The binder covered a surface of a bacterial DUF3140 domain-containing protein made up of a short strand, its flanking loops and neighboring helices rich in basic and aromatic side chains. All structures were modeled, so every effect on binding is a prediction rather than a measurement.

Target sequence: MHLSPGDEADIRTEFARLANLTQAELRAWLKTPQSRKVGMVRKGESESVGRQSARRILAIRDTPVADLTDADYRHMKKVIGFHRRHLAQRPWGDVADTRWRWSLMNWAHDPLKR

Starting minibinder, 69 residues: DFDQEDYDRLLHEVAAEAERRGMTPEQATELFLRLLAEHGVTVHPDDPAERQQVLERLAAERARVRRRR

Co-folded model of the target and the binder:
């Protein structure tokens, strides 16, 4: 076991704070063409790593806390890391229609939300 | 598999190398895109919007490297 219950609670708290799109907002975002225009695609896969993360985030947030697996916590940590790294790379100017914002939204974070 | 953390690490490594060597933004962008292709990652190198976004991300990361020096 690599995570204590206290570590798990800290991960859940930070994940909930940074993943600021609701389930409904994230589902709606995935239907947009902008969601499909960004993110790296690995050889042999049909959608980007970011869109795969969005689907995983939806599943995690529908999972009771007692049923979350080690793999779920590993993904939450990846999401937290993505948010922190990519928020530090905010482009100059209006970000509303940027690939930077669209990428973050695939990871359930809209930098224009409070 | 090559995941998002690997992508972000490579971006930083290329930015640091480009800063050390005094590469132009275009040279740094070309290097990064070439290294991505070596990892089997699909990025549209001829898409002007995608290329410009990479160029801007590398420039921002190079600025961060300079501030730490």

Each candidate was compared with the baseline, the best design up to that point, and only a superior candidate's changes were carried forward.

Val41→Ala, in the binder's strand, was far inferior by the score. The valine had packed against target Met40, between two binder residues that hydrogen-bonded to the target's strand. With alanine there was no reliable pose, suggesting that this baseline depended on that packing.

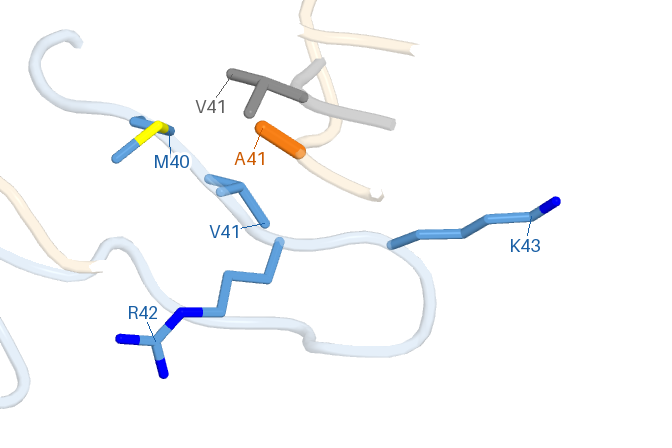
Binder Val41→Ala, with the old side chain gray, the new one orange, and target Met40, Val41, Arg42 and Lys43 blue. In every panel, a dashed line is a polar contact in that particular model; the description keeps to bonds found in a majority of the models.

Glu50→Gln, in the binder's third helix, also proved far inferior. Glutamate had formed a salt bridge with target Arg99, and the candidate could not be placed with confidence. Glutamine is similar in size but neutral, so the charge probably mattered.

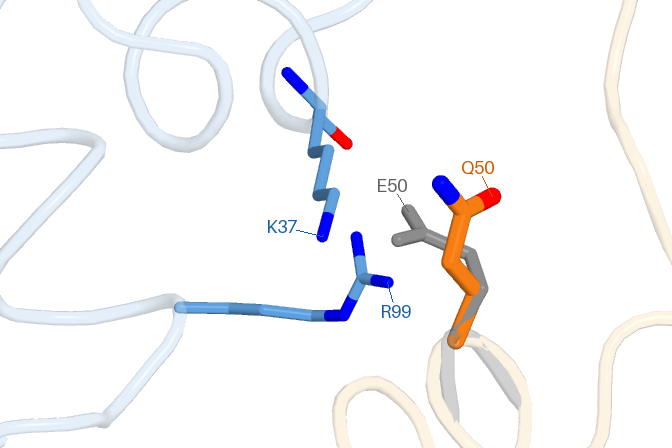
Glu50→Gln laid onto the baseline pose, near target Lys37 and Arg99.

Together, Asp1→Ala at the binder's N-terminus and Asp8→Ala in its first helix scored about level with the baseline. Ala1 still touched target Arg42 and removed a like charge near Glu45. Ala8 touched target Arg85 but lost the salt bridge to it and the contacts with His86. Binder Gln4 and Glu50 gained packing on target Met40 and Arg99, respectively. Gains and losses may have canceled, and neither change was kept.

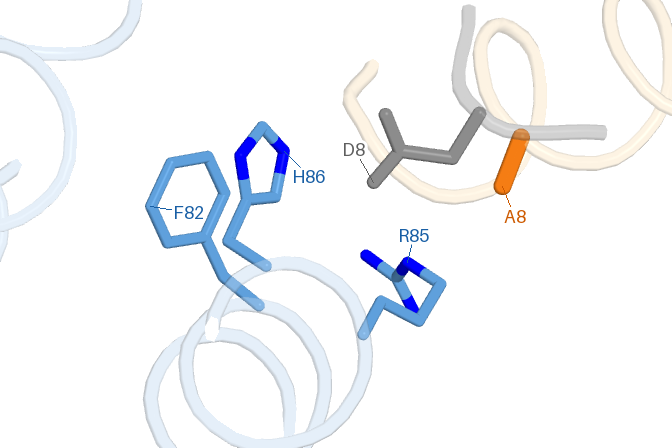
Asp8→Ala beside target Phe82, Arg85 and His86.

The candidate with Val41→Tyr in the binder's strand was far inferior by the score. Where valine had rested against target Met40, tyrosine gave no dependable complex, perhaps because its ring was too bulky beside the paired strands.

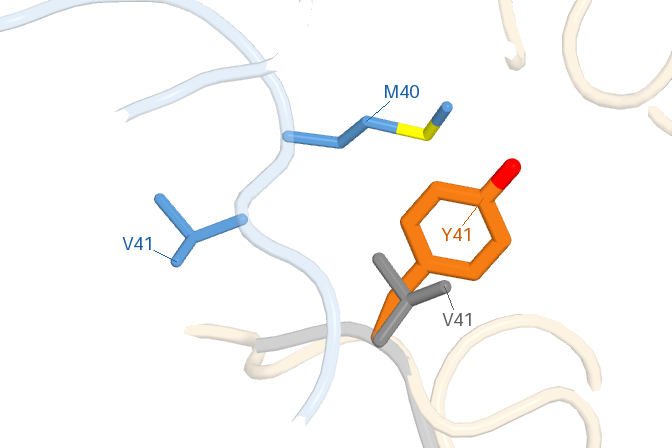
Binder Val41→Tyr overlaid on the baseline pose, with target Met40 and Val41.

Phe2→Glu, in the binder's N-terminal loop, gave a far inferior score. The phenyl ring had lain against target Met40, and no credible pose remained without it. A carboxylate is likely a poor partner for methionine's nonpolar side chain.

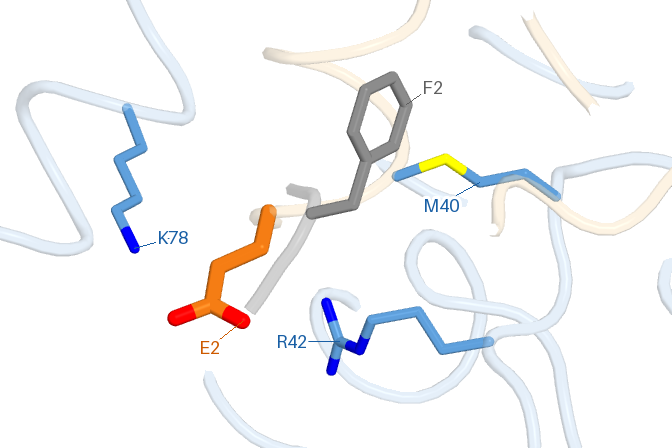
Phe2→Glu laid onto the baseline pose, near target Met40, Arg42 and Lys78.

In the same loop, Asp3→Thr was inferior by a wide margin. Aspartate had paired with target Lys78, a salt bridge that neutral threonine cannot make. Its loss may explain why the binder's placement became uncertain.

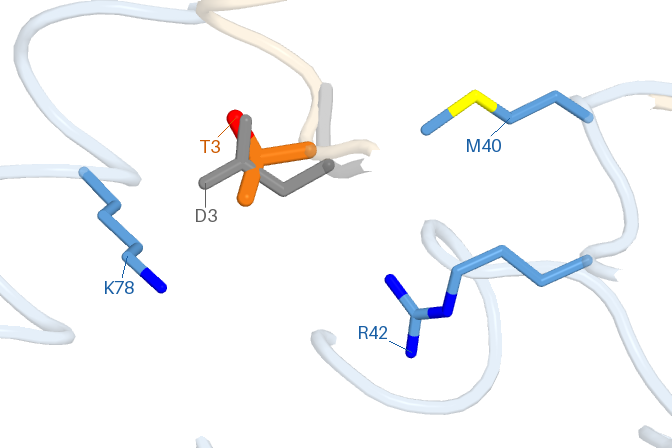
Asp3→Thr overlaid on the baseline pose, with target Met40, Arg42 and Lys78.

Binder Val41→His scored as far inferior to the baseline. A compact hydrophobic contact with target Met40 was exchanged for a larger, polar ring, and no reliable pose emerged. Either size or polarity could have been responsible.

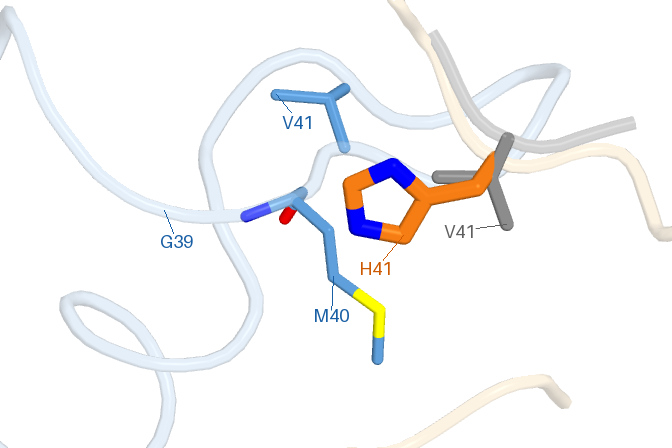
Binder Val41→His laid onto the baseline pose, beside target Gly39, Met40 and Val41.

Arg57→Asn, in the binder's third helix, was superior by the score and became the baseline. Arginine had hydrogen-bonded to target Gln89, whereas asparagine made no lasting contact; elsewhere, binder Val43 came to pack against target Met40. That packing, or less positive charge facing a basic surface, may have helped, but the contacts did not settle the cause.

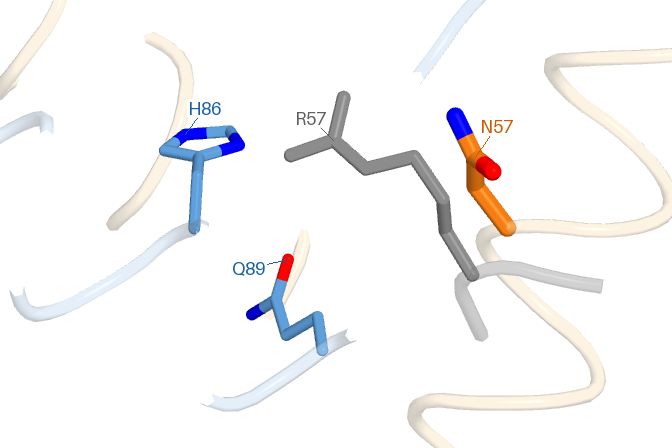
Arg57→Asn near target His86 and Gln89.

One helical turn away, Gln53→Phe produced a superior candidate and was carried forward. Glutamine had packed against target Arg99 alone, while phenylalanine also reached Trp100, and binder His44 gained contact with target Lys37. A nonpolar ring plausibly suited the flat faces of arginine and tryptophan better than a polar amide did.

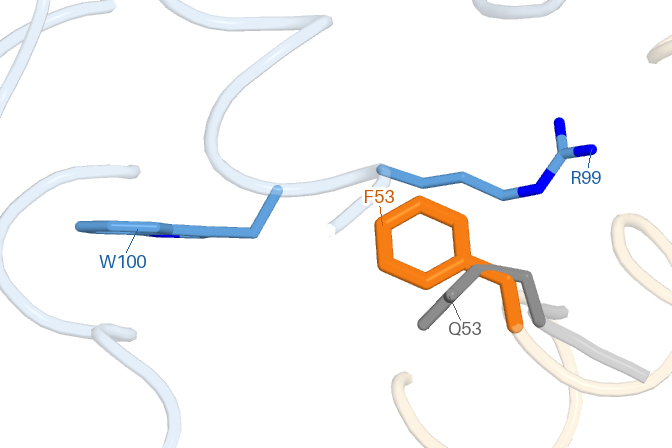
Gln53→Phe beside target Arg99 and Trp100.

Against this baseline, binder Val41→Pro was far inferior. Valine had by then been touching both Met40 and Arg42 of the target, and proline left no trustworthy pose. Proline restricts the backbone and lacks an amide hydrogen, so it probably distorted the strand.

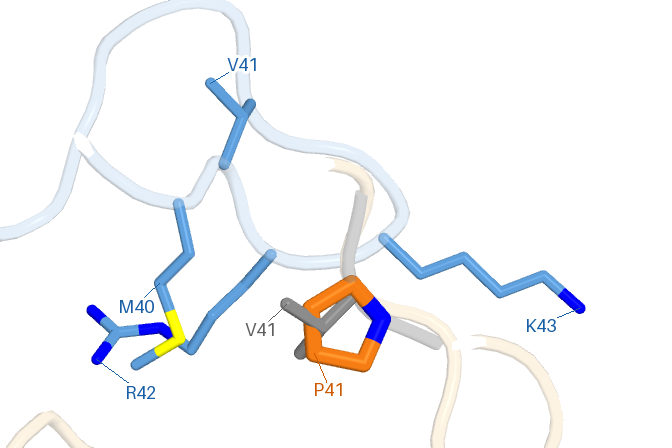
Binder Val41→Pro with target Met40, Val41, Arg42 and Lys43.

Arg64→Ile, late in the binder's third helix, was inferior by the score. Arginine had packed against target Gln89, while isoleucine made no consistent contact, possibly for lack of reach. A new hydrogen bond from binder Glu61 to that glutamine apparently did not compensate.

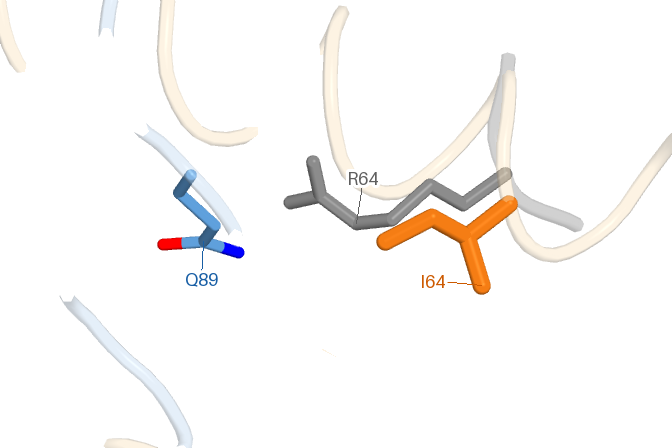
Arg64→Ile near target Gln89.

The next candidate combined His44→Val, in the loop after the binder's strand, with the reversion Asn57→Arg; it was superior, and both changes were kept. Val44 retained packing on target Lys37 and Val38, added Gly39, and hydrogen-bonded to that glycine backbone to backbone, where histidine had also made a hydrogen bond. Arg57 regained its bond to target Gln89 as binder Arg64 lost contact there. Asparagine's earlier advantage hinted that valine drove the gain, but neither change was tested alone on this baseline.

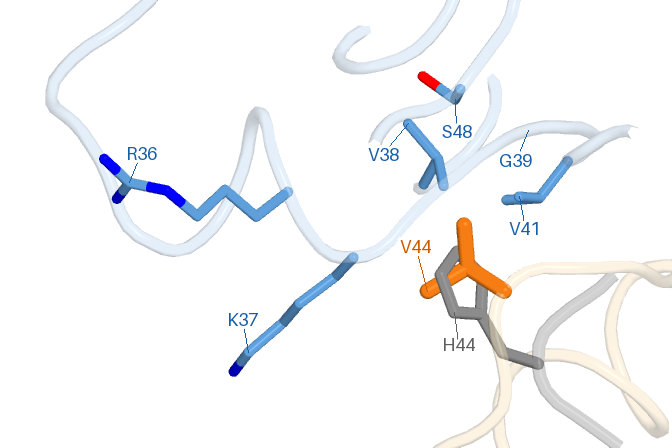
His44→Val among target Arg36, Lys37, Val38, Gly39, Val41 and Ser48.

With Phe2→Gln in its N-terminal loop, the binder was far inferior by the score. Phenylalanine had packed against target Met40 while its backbone hydrogen-bonded to Arg42. Neutral glutamine, like glutamate, yielded no reliable pose, pointing to the missing hydrophobic ring rather than charge alone.

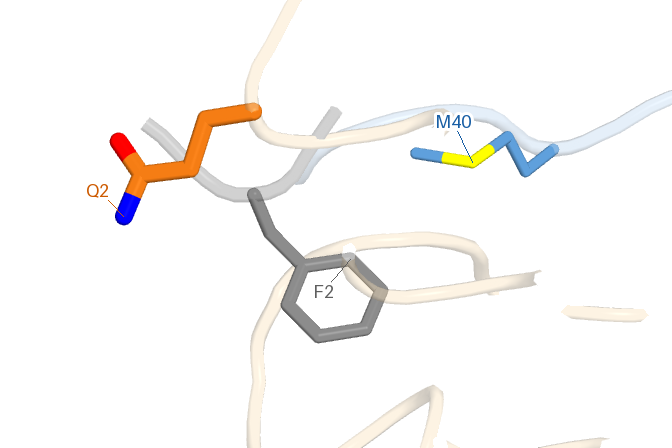
Phe2→Gln overlaid on the baseline pose, beside target Met40.

Tyr7→Trp, in the binder's first helix, was inferior by a large margin. Both rings packed against target Met40, so the contacts did not explain the result. The larger indole may have fitted poorly among the other binder residues around that methionine.

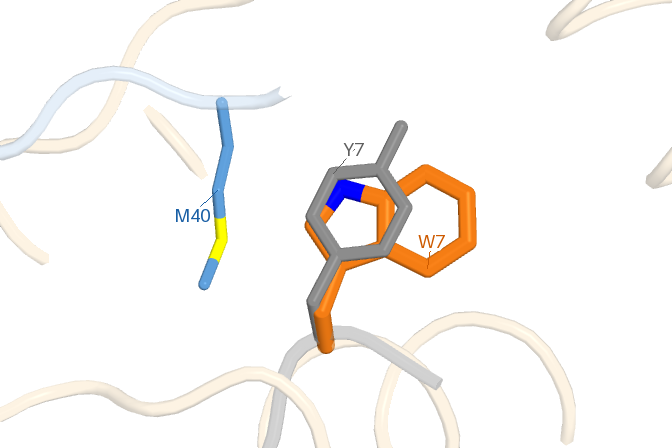
Tyr7→Trp next to target Met40.

Ala49→Leu, in the binder's third helix, gave an inferior score. Both residues only grazed target Arg99. The added bulk brought no new packing, and the reason for the decline was unclear.

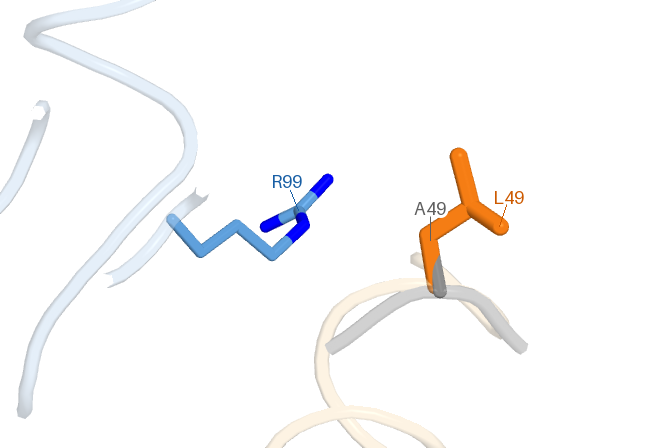
Ala49→Leu near target Arg99.

Pairing Thr42→Ile in the binder's strand with Phe53→Ala in its third helix made the candidate inferior. Ile42 kept the backbone hydrogen bond to target Val41 and added packing on Arg42 and Lys43. Ala53, however, lost target Trp100 and scarcely reached Arg99, while binder Val44 lost its packing on target Lys37 and Val38. The losses seemingly outweighed the gains, although the effects of the two changes could not be separated.

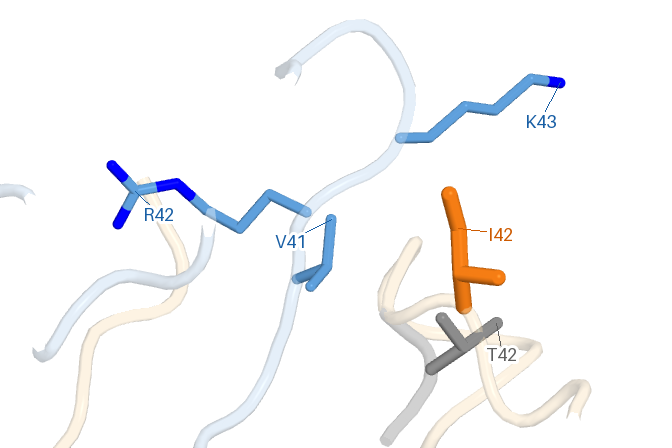
Thr42→Ile alongside target Val41, Arg42 and Lys43.

Binder Phe53→Pro was roughly equal to the baseline by the score and was not kept. Proline packed against target Arg99 but not Trp100. Binder Val41 also lost contact with target Arg42, and binder Glu50 lost its salt bridge to Arg99. The contacts did not explain this tolerance, which suggested that an aromatic ring was not essential here.

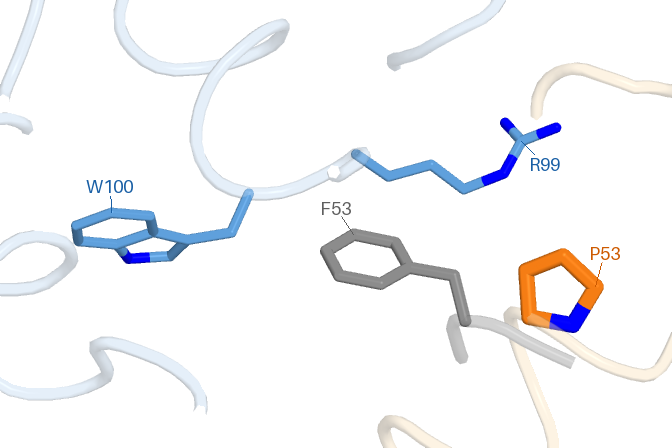
Phe53→Pro beside target Arg99 and Trp100.

Binder Val41→Ala, made again on the current baseline, was superior by the score and was retained. Alanine still touched target Met40 but no longer Arg42, and binder Glu50 gained packing on target Val38. The same change had been far inferior in the starting design. Possibly Val44 and Phe53 now held the binder well enough for a smaller side chain to let it settle differently.

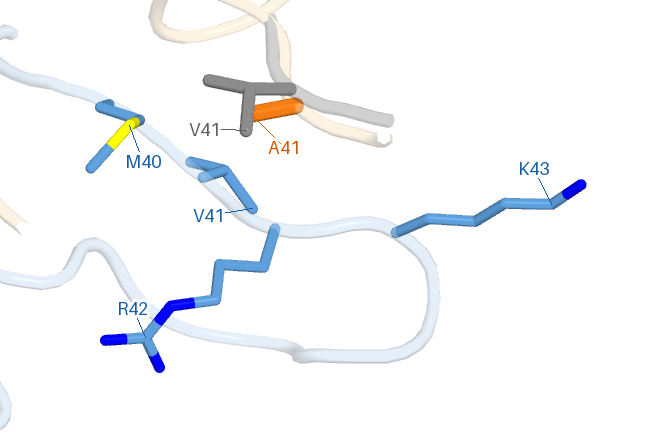
Binder Val41→Ala with target Met40, Val41, Arg42 and Lys43.

This last candidate was the best overall. It differed from the start by Val41→Ala, His44→Val and Gln53→Phe, was far superior to it by the score, and had a confidently predicted interface.

Final sequence: DFDQEDYDRLLHEVAAEAERRGMTPEQATELFLRLLAEHGATVVPDDPAERQFVLERLAAERARVRRRR

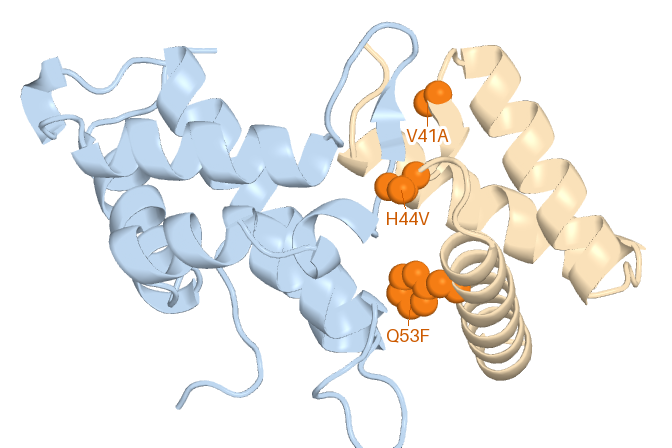
The final complex, with the target pale blue, the binder pale orange and the side chains that differ from the start as orange spheres.

Overall, the predictions favored a binder that paired its backbone at positions 40, 42 and 44 with target Lys43, Val41 and Gly39, and surrounded target Met40 with Phe2, Tyr7 and a small nonpolar residue at 41. Alanine was preferred there only in the design carrying Val44, against target Lys37 to Gly39, and Phe53, against target Arg99 and Trp100; proline had scored about as well as phenylalanine at 53. Acidic side chains at binder positions 3 and 50 suited target Lys78 and Arg99, whereas those at 1 and 8 could be removed together at little predicted cost. The predictions disfavored polar replacements for binder Phe2, neutral replacements for Asp3 or Glu50, tryptophan at 7, leucine at 49, isoleucine at 64, and aromatic rings or proline at 41.